# A nanobody against the loops of a gamma carbonic anhydrase family protein

A surface built from loops poses a mixed chemical problem. Small residues leave backbone exposed, with polar groups that need partners once water is displaced, while neighboring aliphatic side chains call for nonpolar cover. The site studied here, on a gamma carbonic anhydrase family protein from Actinomycetota, presented both to a nanobody.

Target sequence: MTEDLATIVGRGCTIGHLAHLEGCTVEDEALVGTGSIVLHEAVIGARALVGAGAVVPGRMHVPPGSMALGTPAKIREGVDTDPLILPGVKTYISRGRTFREQMRRID

Starting nanobody: QVQLQESGGGLVQAGGSLRLSCVASGRISDSYKMVWFRQAPGKERKFVAAIRRENPVYAESVKGRFTISRDNAKNTVHLQMNSLKPEDTAVYYCHSLDLYNEEEYWGKGTQVTVSS

Backbone model:
């Protein structure tokens, strides 16, 4: 039997349709895009964005407020991830569930 | 619309190798992420490997033993599985996702059984 790591999702997160989360931590107010994959022991920092379809490798730490895009995901930091230069942000979050006022295991 | 068909599964002794193939029928650009998942009896489906364009990603449990590759000309993705272990026993599924339409495509799966 596996010693499965819990997937932990903080407050106010949006988890897009068809996202696959496997033993990772998603900190408060982060957005995980449609169809993305976030692997074991990865950390998605507070208010960070995982782009639609991205694959975040295991143990990757996406800094707070940054973006992770692509397969494998690459990190874009700071003002470089300004929503004004990323016009597809709404496309990344098509049908998500917002987690409110909780940090909990999902499964 | 896309249909995926896996092949190459079978019974193999521990330490052996198998090569899985997933052929897509229909239009798939190489910008689509192609993914292998596996599901052991009684367990949840787990990520194995993904490739988009030329860039692979692996689950830690298979890194160094499995290699995912893509044949640009044939809409085919391969999974070379070396140094197989009994814990690799599972049905292996090929998966793709159309982000514009939010549609998943899954193959029927191919059984891999690794005996001691």
């Amino acid at each position: 039997m596996t010693e499965d790591l819990a997937t932990i999702v903080g407050r106010g997160c949006t988890i897009g349709h068809l996202a696959h989360l496997e033993g990772c931590t998603v900190e408060d107010e982060a957005l995980v895009g449609t169809g993305s994959i976030v692997l074991h022991e990865a950390v998605i920092g507070a208010r960070a964005l995982v782009g639609a379809g991205a694959v975040v490798p295991g143990r990757m730490h996406v800094p707070p407020g940054s973006m992770a895009l692509g397969t494998p995901a690459k990190i874009r930091e700071g003002v470089d991830t300004d929503p004004l230069i990323l016009p597809g942000v709404k496309t990344y979050i098509s049908r998500g569930r917002t987690f409110r006022e909780q940090m909990r295991r999902i499964d | 619309q896309v249909q995926l068909q896996e092949s190459g599964g079978g019974l193999v002794q521990a330490g052996g190798s198998l090569r899985l193939s997933c052929v897509a029928s229909g239009r798939i650009s190489d910008s689509y992420k192609m993914v292998w998942f596996r599901q052991a009896p009684g367990k949840e489906r787990k990520f194995v490997a993904a490739i988009r364009r030329e860039n692979p990603v692996y689950a830690e449990s298979v890194k160094g033993r499995f290699t995912i590759s893509r044949d640009n000309a044939k809409n085919t993705v391969h999974l070379q599985m070396n140094s197989l272990k009994p814990e690799d026993t599972a049905v292996y599924y090929c998966h793709s996702l159309d982000l514009y339409n939010e549609e998943e495509y899954w193959g029927k799966g191919t059984q891999v059984t690794v005996s001691s």

All structures and binding effects described here were computed, and only experiments could confirm them. Each variant was built from and compared with the best design so far, called the reference. Residues are numbered sequentially along each chain, without an antibody numbering scheme.

## The CDRs around the target's glycines

V57I/E102Q was predicted to destabilize the complex severely. In the starting design, V57 of CDR2 lay against target V55, P57, T71 and P72, while E102 of CDR3 met target H17 and T34. The variant could not be placed reliably, and the effect of the added methyl group could not be separated from that of the lost charge.

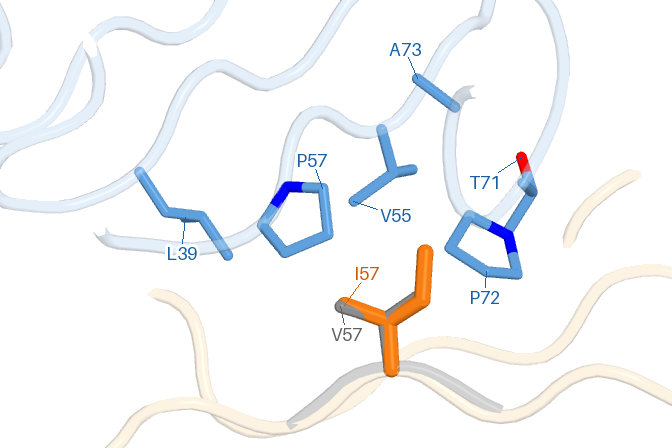
V57I laid onto the earlier pose, with the old side chain gray, the new one orange, and target residues including V55, P57, T71 and P72 blue. In every panel, a dashed line is a polar contact in that particular model; the discussion ignores those that don't recur across predictions.

L97F, in CDR3, was predicted to be neutral. Leucine had rested on target G35, and the larger ring also reached target L18, T34 and G53. However, binder L99 lost its contacts with T34 and G53, which suggested that the ring mostly took over surface already covered. Leucine was retained.

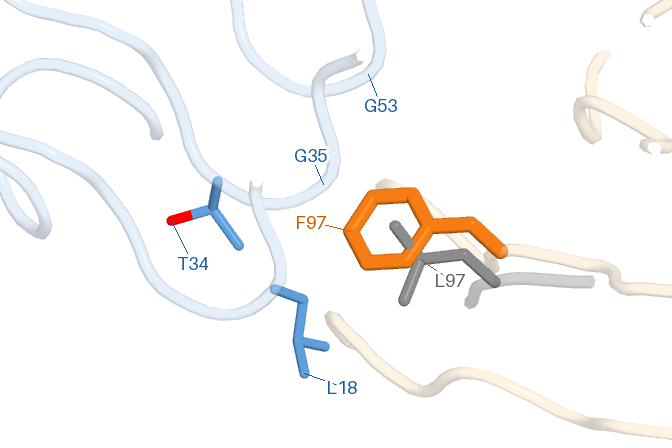
L97F beside target L18, T34, G35 and G53.

With A50S, the modelled interface deteriorated sharply. This CDR2 alanine had only grazed target V55, and the serine variant gave no dependable binding geometry. A hydroxyl can be costly in nonpolar surroundings, but so faint a contact did not explain the size of the loss.

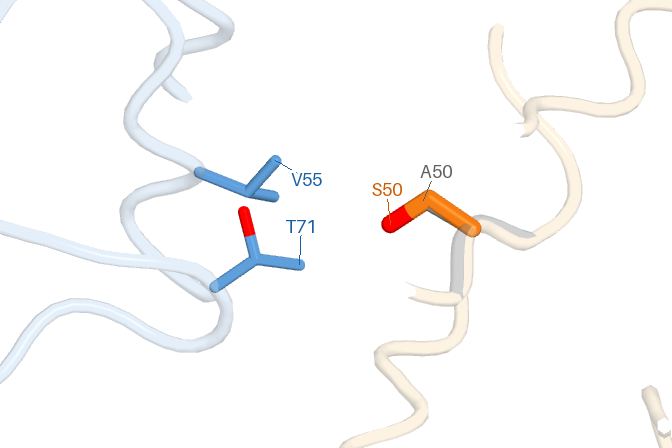
A50S laid onto the earlier pose, near target V55 and T71.

K33T/N55H scored far below the reference. K33 of CDR1 had hydrogen-bonded to the backbone of target G35 and lain along target I37, G53 and V55, whereas N55 of CDR2 only brushed target T71 and P72. Threonine probably lacked the reach of lysine, although the paired substitutions and an uncertain pose left the cause open.

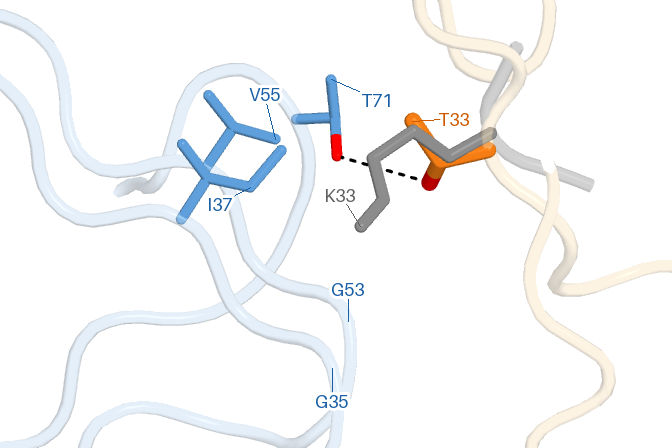
K33T among target G35, I37, G53, V55 and T71.

## The CDR2 edge and the CDR3 contacts

The modelled interface improved with N55D/P56T, which became the reference. Both before and after, binder position 55 made only glancing contact with target T71 and P72, and position 56 with P72. The contacts therefore did not explain the gain. An added charge or release from proline's backbone constraint may have suited the loop, but neither was tested alone.

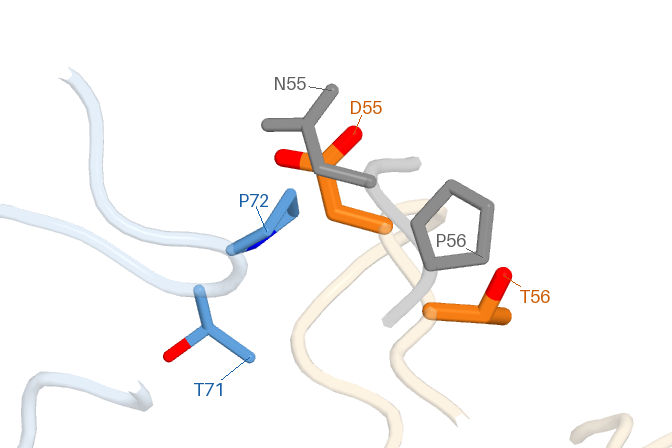
N55D/P56T next to target T71 and P72.

D55F/E104D was predicted to be strongly deleterious. It put an aromatic ring where binder D55 had skimmed target T71 and P72, and shortened the CDR3 glutamate that leaned on target L18. No trustworthy pose emerged, so either the added bulk or the lost reach could have been responsible.

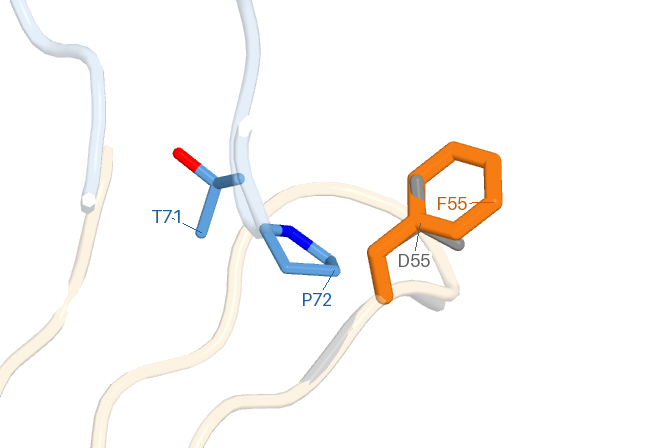
D55F laid onto the earlier pose, near target T71 and P72.

L99A scored below the reference. The CDR3 leucine had covered target T34, A52 and G53, while alanine kept only a marginal contact with T34. Such small target residues project very little, so the binder apparently had to supply the nonpolar bulk that closed the gap.

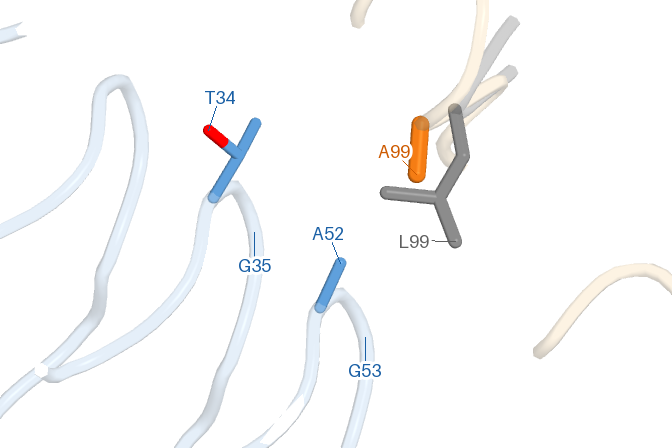
L99A facing target T34, G35, A52 and G53.

R52F was predicted to stabilize the complex and was carried forward. At this CDR2 position, arginine and phenylalanine both sat against target T71, so the gain involved no new partner. A flat, uncharged ring plausibly covered the threonine without the cost of partly desolvating a flexible, charged side chain.

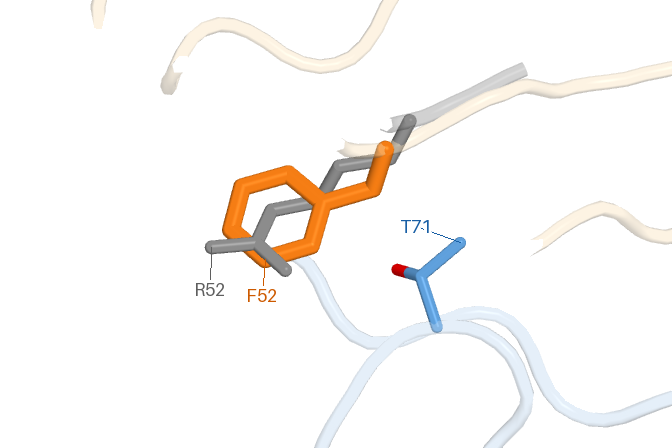
R52F beside target T71.

For E102A, the prediction was a large destabilization. In the current reference, binder E102 hydrogen-bonded to target H17 and rested against target T34. Alanine offered neither a side-chain acceptor nor the same length, which may explain why the nanobody no longer had a well-defined position.

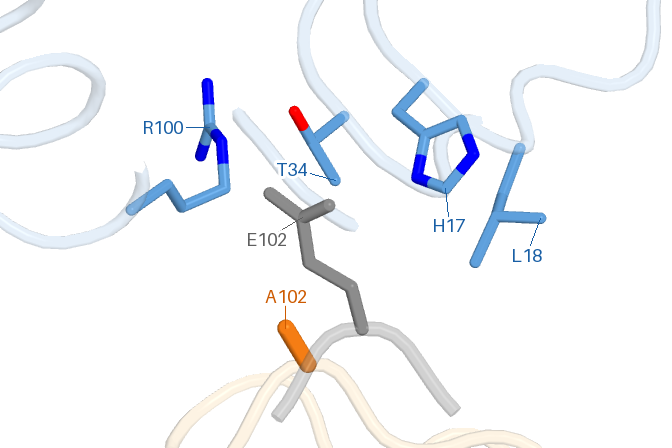
E102A laid onto the earlier pose, with target H17, L18, T34 and R100.

E104F made the modelled interface deteriorate greatly. Binder E104 had lain against target L18, a seemingly natural partner for phenylalanine, yet the variant could not be positioned with confidence. That contact did not account for the result, though the rigid ring may have fitted poorly where a flexible, polar chain had been.

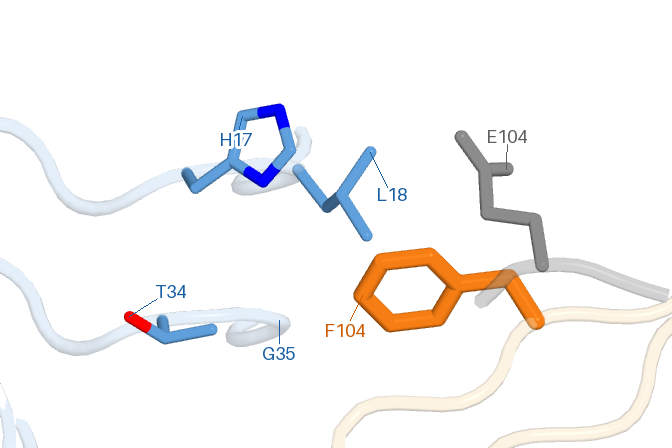
E104F laid onto the earlier pose, with target H17, L18, T34 and G35.

## The patch around target I37 and V55

V57I/E102K scored far below the reference. It enlarged the valine that met target V55, P57, T71 and P72, and reversed the charge of the residue bonded to target H17. The resulting pose was unreliable. Since removing E102 alone had already been damaging, and V57I had appeared only alongside E102 substitutions, isoleucine itself could not be judged.

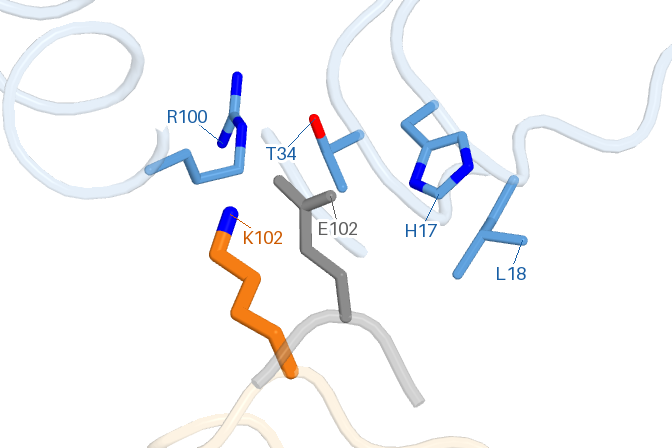
E102K laid onto the earlier pose, with target H17, L18, T34 and R100.

K33T/V35W was predicted to be highly deleterious. In this reference, binder K33 bonded to the backbone of target G53 and touched target V55, while binder V35, also in CDR1, met target I37. Threonine may have fallen short and tryptophan may have crowded the interface, but the model was too uncertain to distinguish these possibilities.

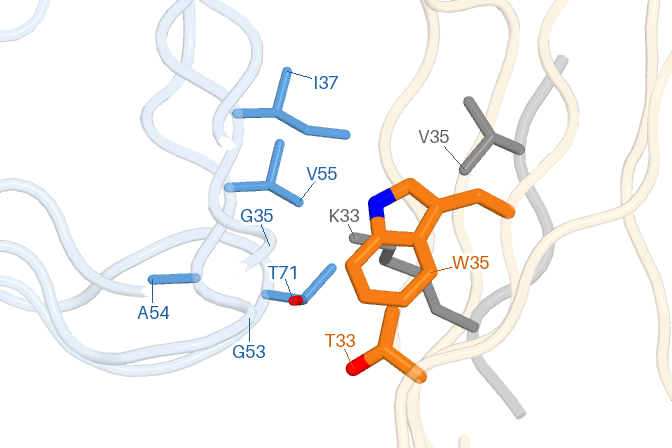
K33T/V35W with target residues including G35, I37, G53 and V55.

The modelled interface deteriorated markedly with V57T. Binder V57 had nestled among target V55, P57, T71 and P72, and the variant had no convincing placement. Threonine nearly matches valine in shape but exchanges a methyl for a hydroxyl, so the likely penalty was polarity within a largely nonpolar patch.

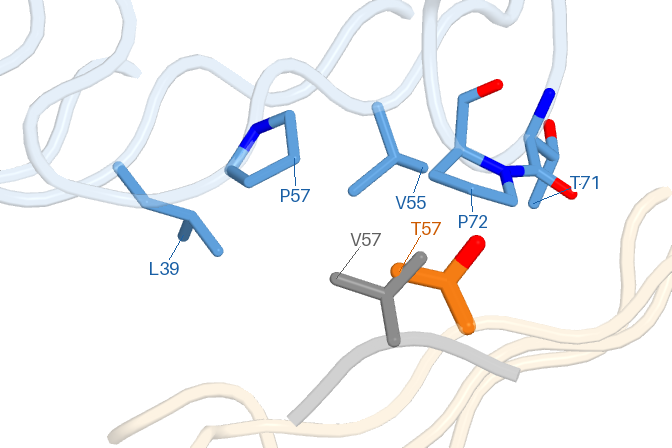
V57T among target L39, V55, P57, T71 and P72.

K33R was predicted to be beneficial and became the new reference. Arginine kept lysine's hydrogen bond to the target G53 backbone and its contact with target V55, while adding a bond to the target G35 backbone and contact with target I37. Its broad guanidinium group seemed able to bridge glycines that lysine had bonded to only separately.

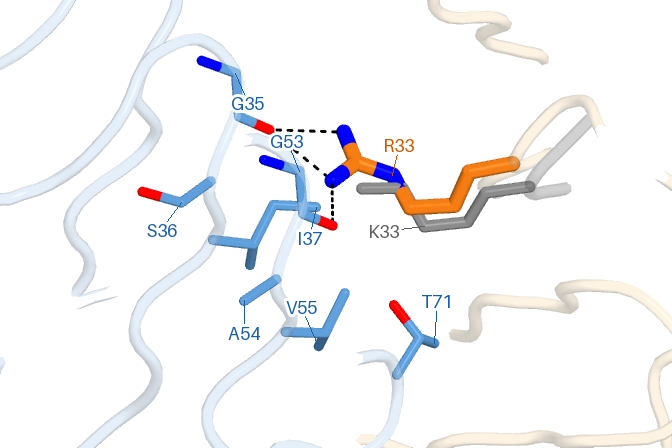
K33R with target residues including G35, I37, G53 and V55.

R33L/E104L was predicted to destabilize the complex greatly. Leucine could not reproduce the side-chain bonds from binder R33 to target G35 and G53, and the second substitution removed the carboxylate beside target L18. Either loss might have mattered, and no credible pose was available to show which.

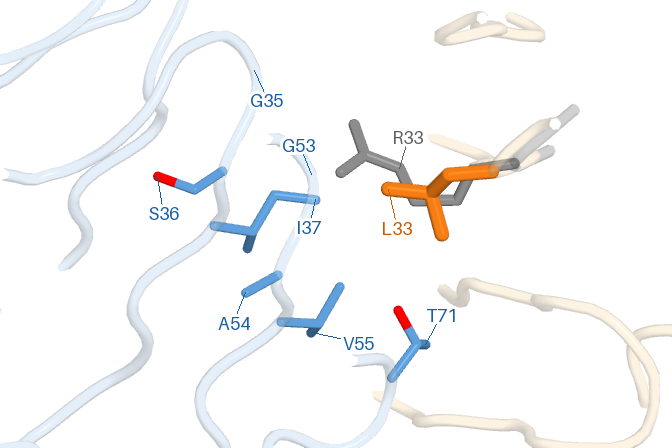
R33L with target residues including G35, I37, G53 and V55.

## The CDR1 flank and the region of target L18

S31K scored level with the reference and was not kept. Neither serine nor lysine at this CDR1 position made a persistent target contact, so the added charge probably remained in solvent.

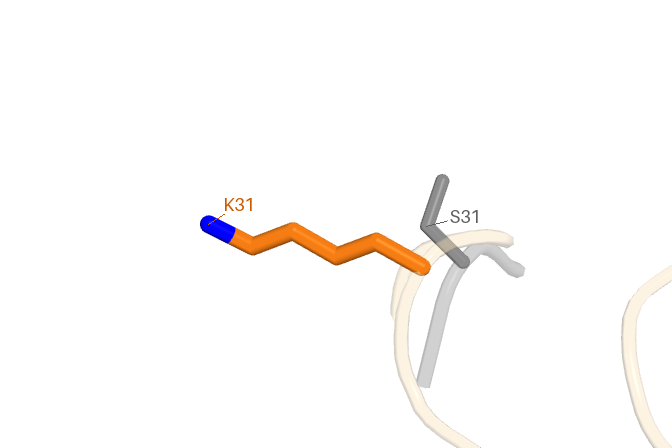
S31K, with no target residue close enough to be drawn.

E103Q was predicted to be neutral, leaving the reference unchanged. The CDR3 glutamate had only brushed target L18, and glutamine made no lasting contact. Neither that faint touch nor the charge appeared to contribute much.

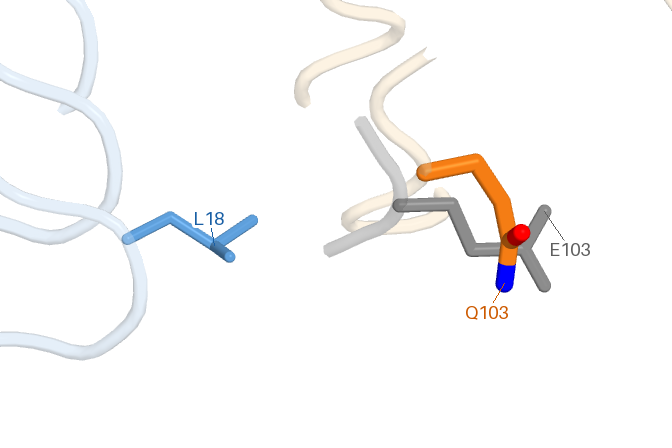
E103Q near target L18.

E104R scored far below the reference. Arginine still lay against target L18, but binder R33 lost contact with target V55, and binder E102 with target T34. The longer, oppositely charged side chain may have shifted how the nanobody sat, even though its own contact survived.

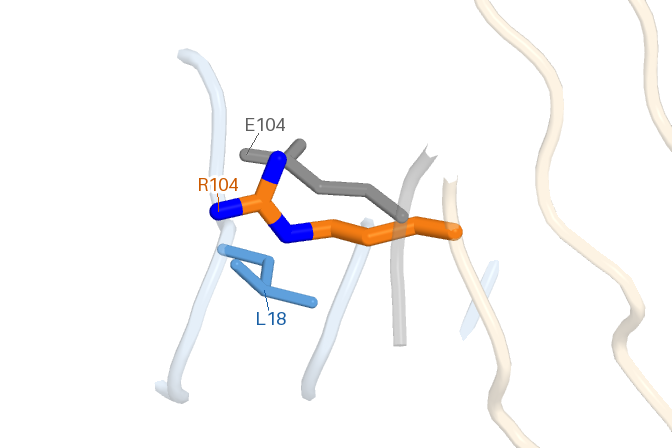
E104R beside target L18.

## The assembled interface

The best design carried K33R/R52F/N55D/P56T. It scored far above the starting nanobody, and its interface was predicted with confidence.

Final nanobody: QVQLQESGGGLVQAGGSLRLSCVASGRISDSYRMVWFRQAPGKERKFVAAIFREDTVYAESVKGRFTISRDNAKNTVHLQMNSLKPEDTAVYYCHSLDLYNEEEYWGKGTQVTVSS

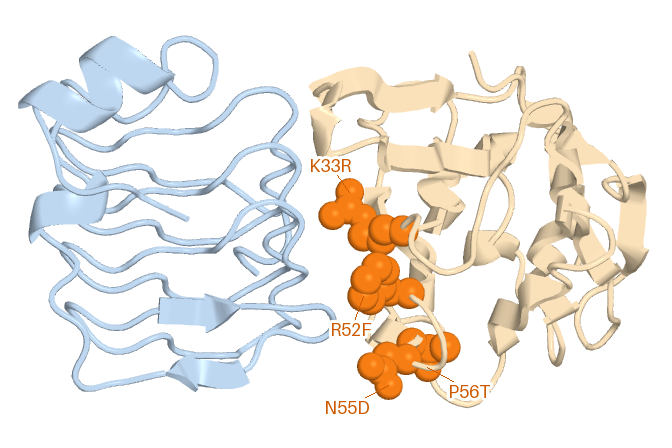
The final complex, with the target pale blue, the binder pale orange, and side chains that differ from the start as orange spheres.

The predictions favored a binder that hydrogen-bonded to exposed target backbone and surrounded those bonds with nonpolar contacts. Arginine at binder position 33 engaged target G35 and G53, valine at 57 fitted against target V55, T71 and P72, phenylalanine at 52 covered T71, and leucine at 99 reached target T34 and A52. Binder D55 and T56 were favored as a pair. Glutamate was preferred at 102 and 104, against target T34 and L18, although the bond from E102 to target H17 was absent from the final model.

The framework also contributed, but was never varied: binder F37 met target H20, K46 met target L5 and E22, and F47 covered target I37, L39 and V55 while making a backbone hydrogen bond to E22.

Single substitutions argued against a hydroxyl at binder position 50 or 57, truncation to alanine at 99 or 102, and an aromatic or positive side chain at 104. The changes tried at 31, 97 and 103 were tolerated, but brought no predicted gain.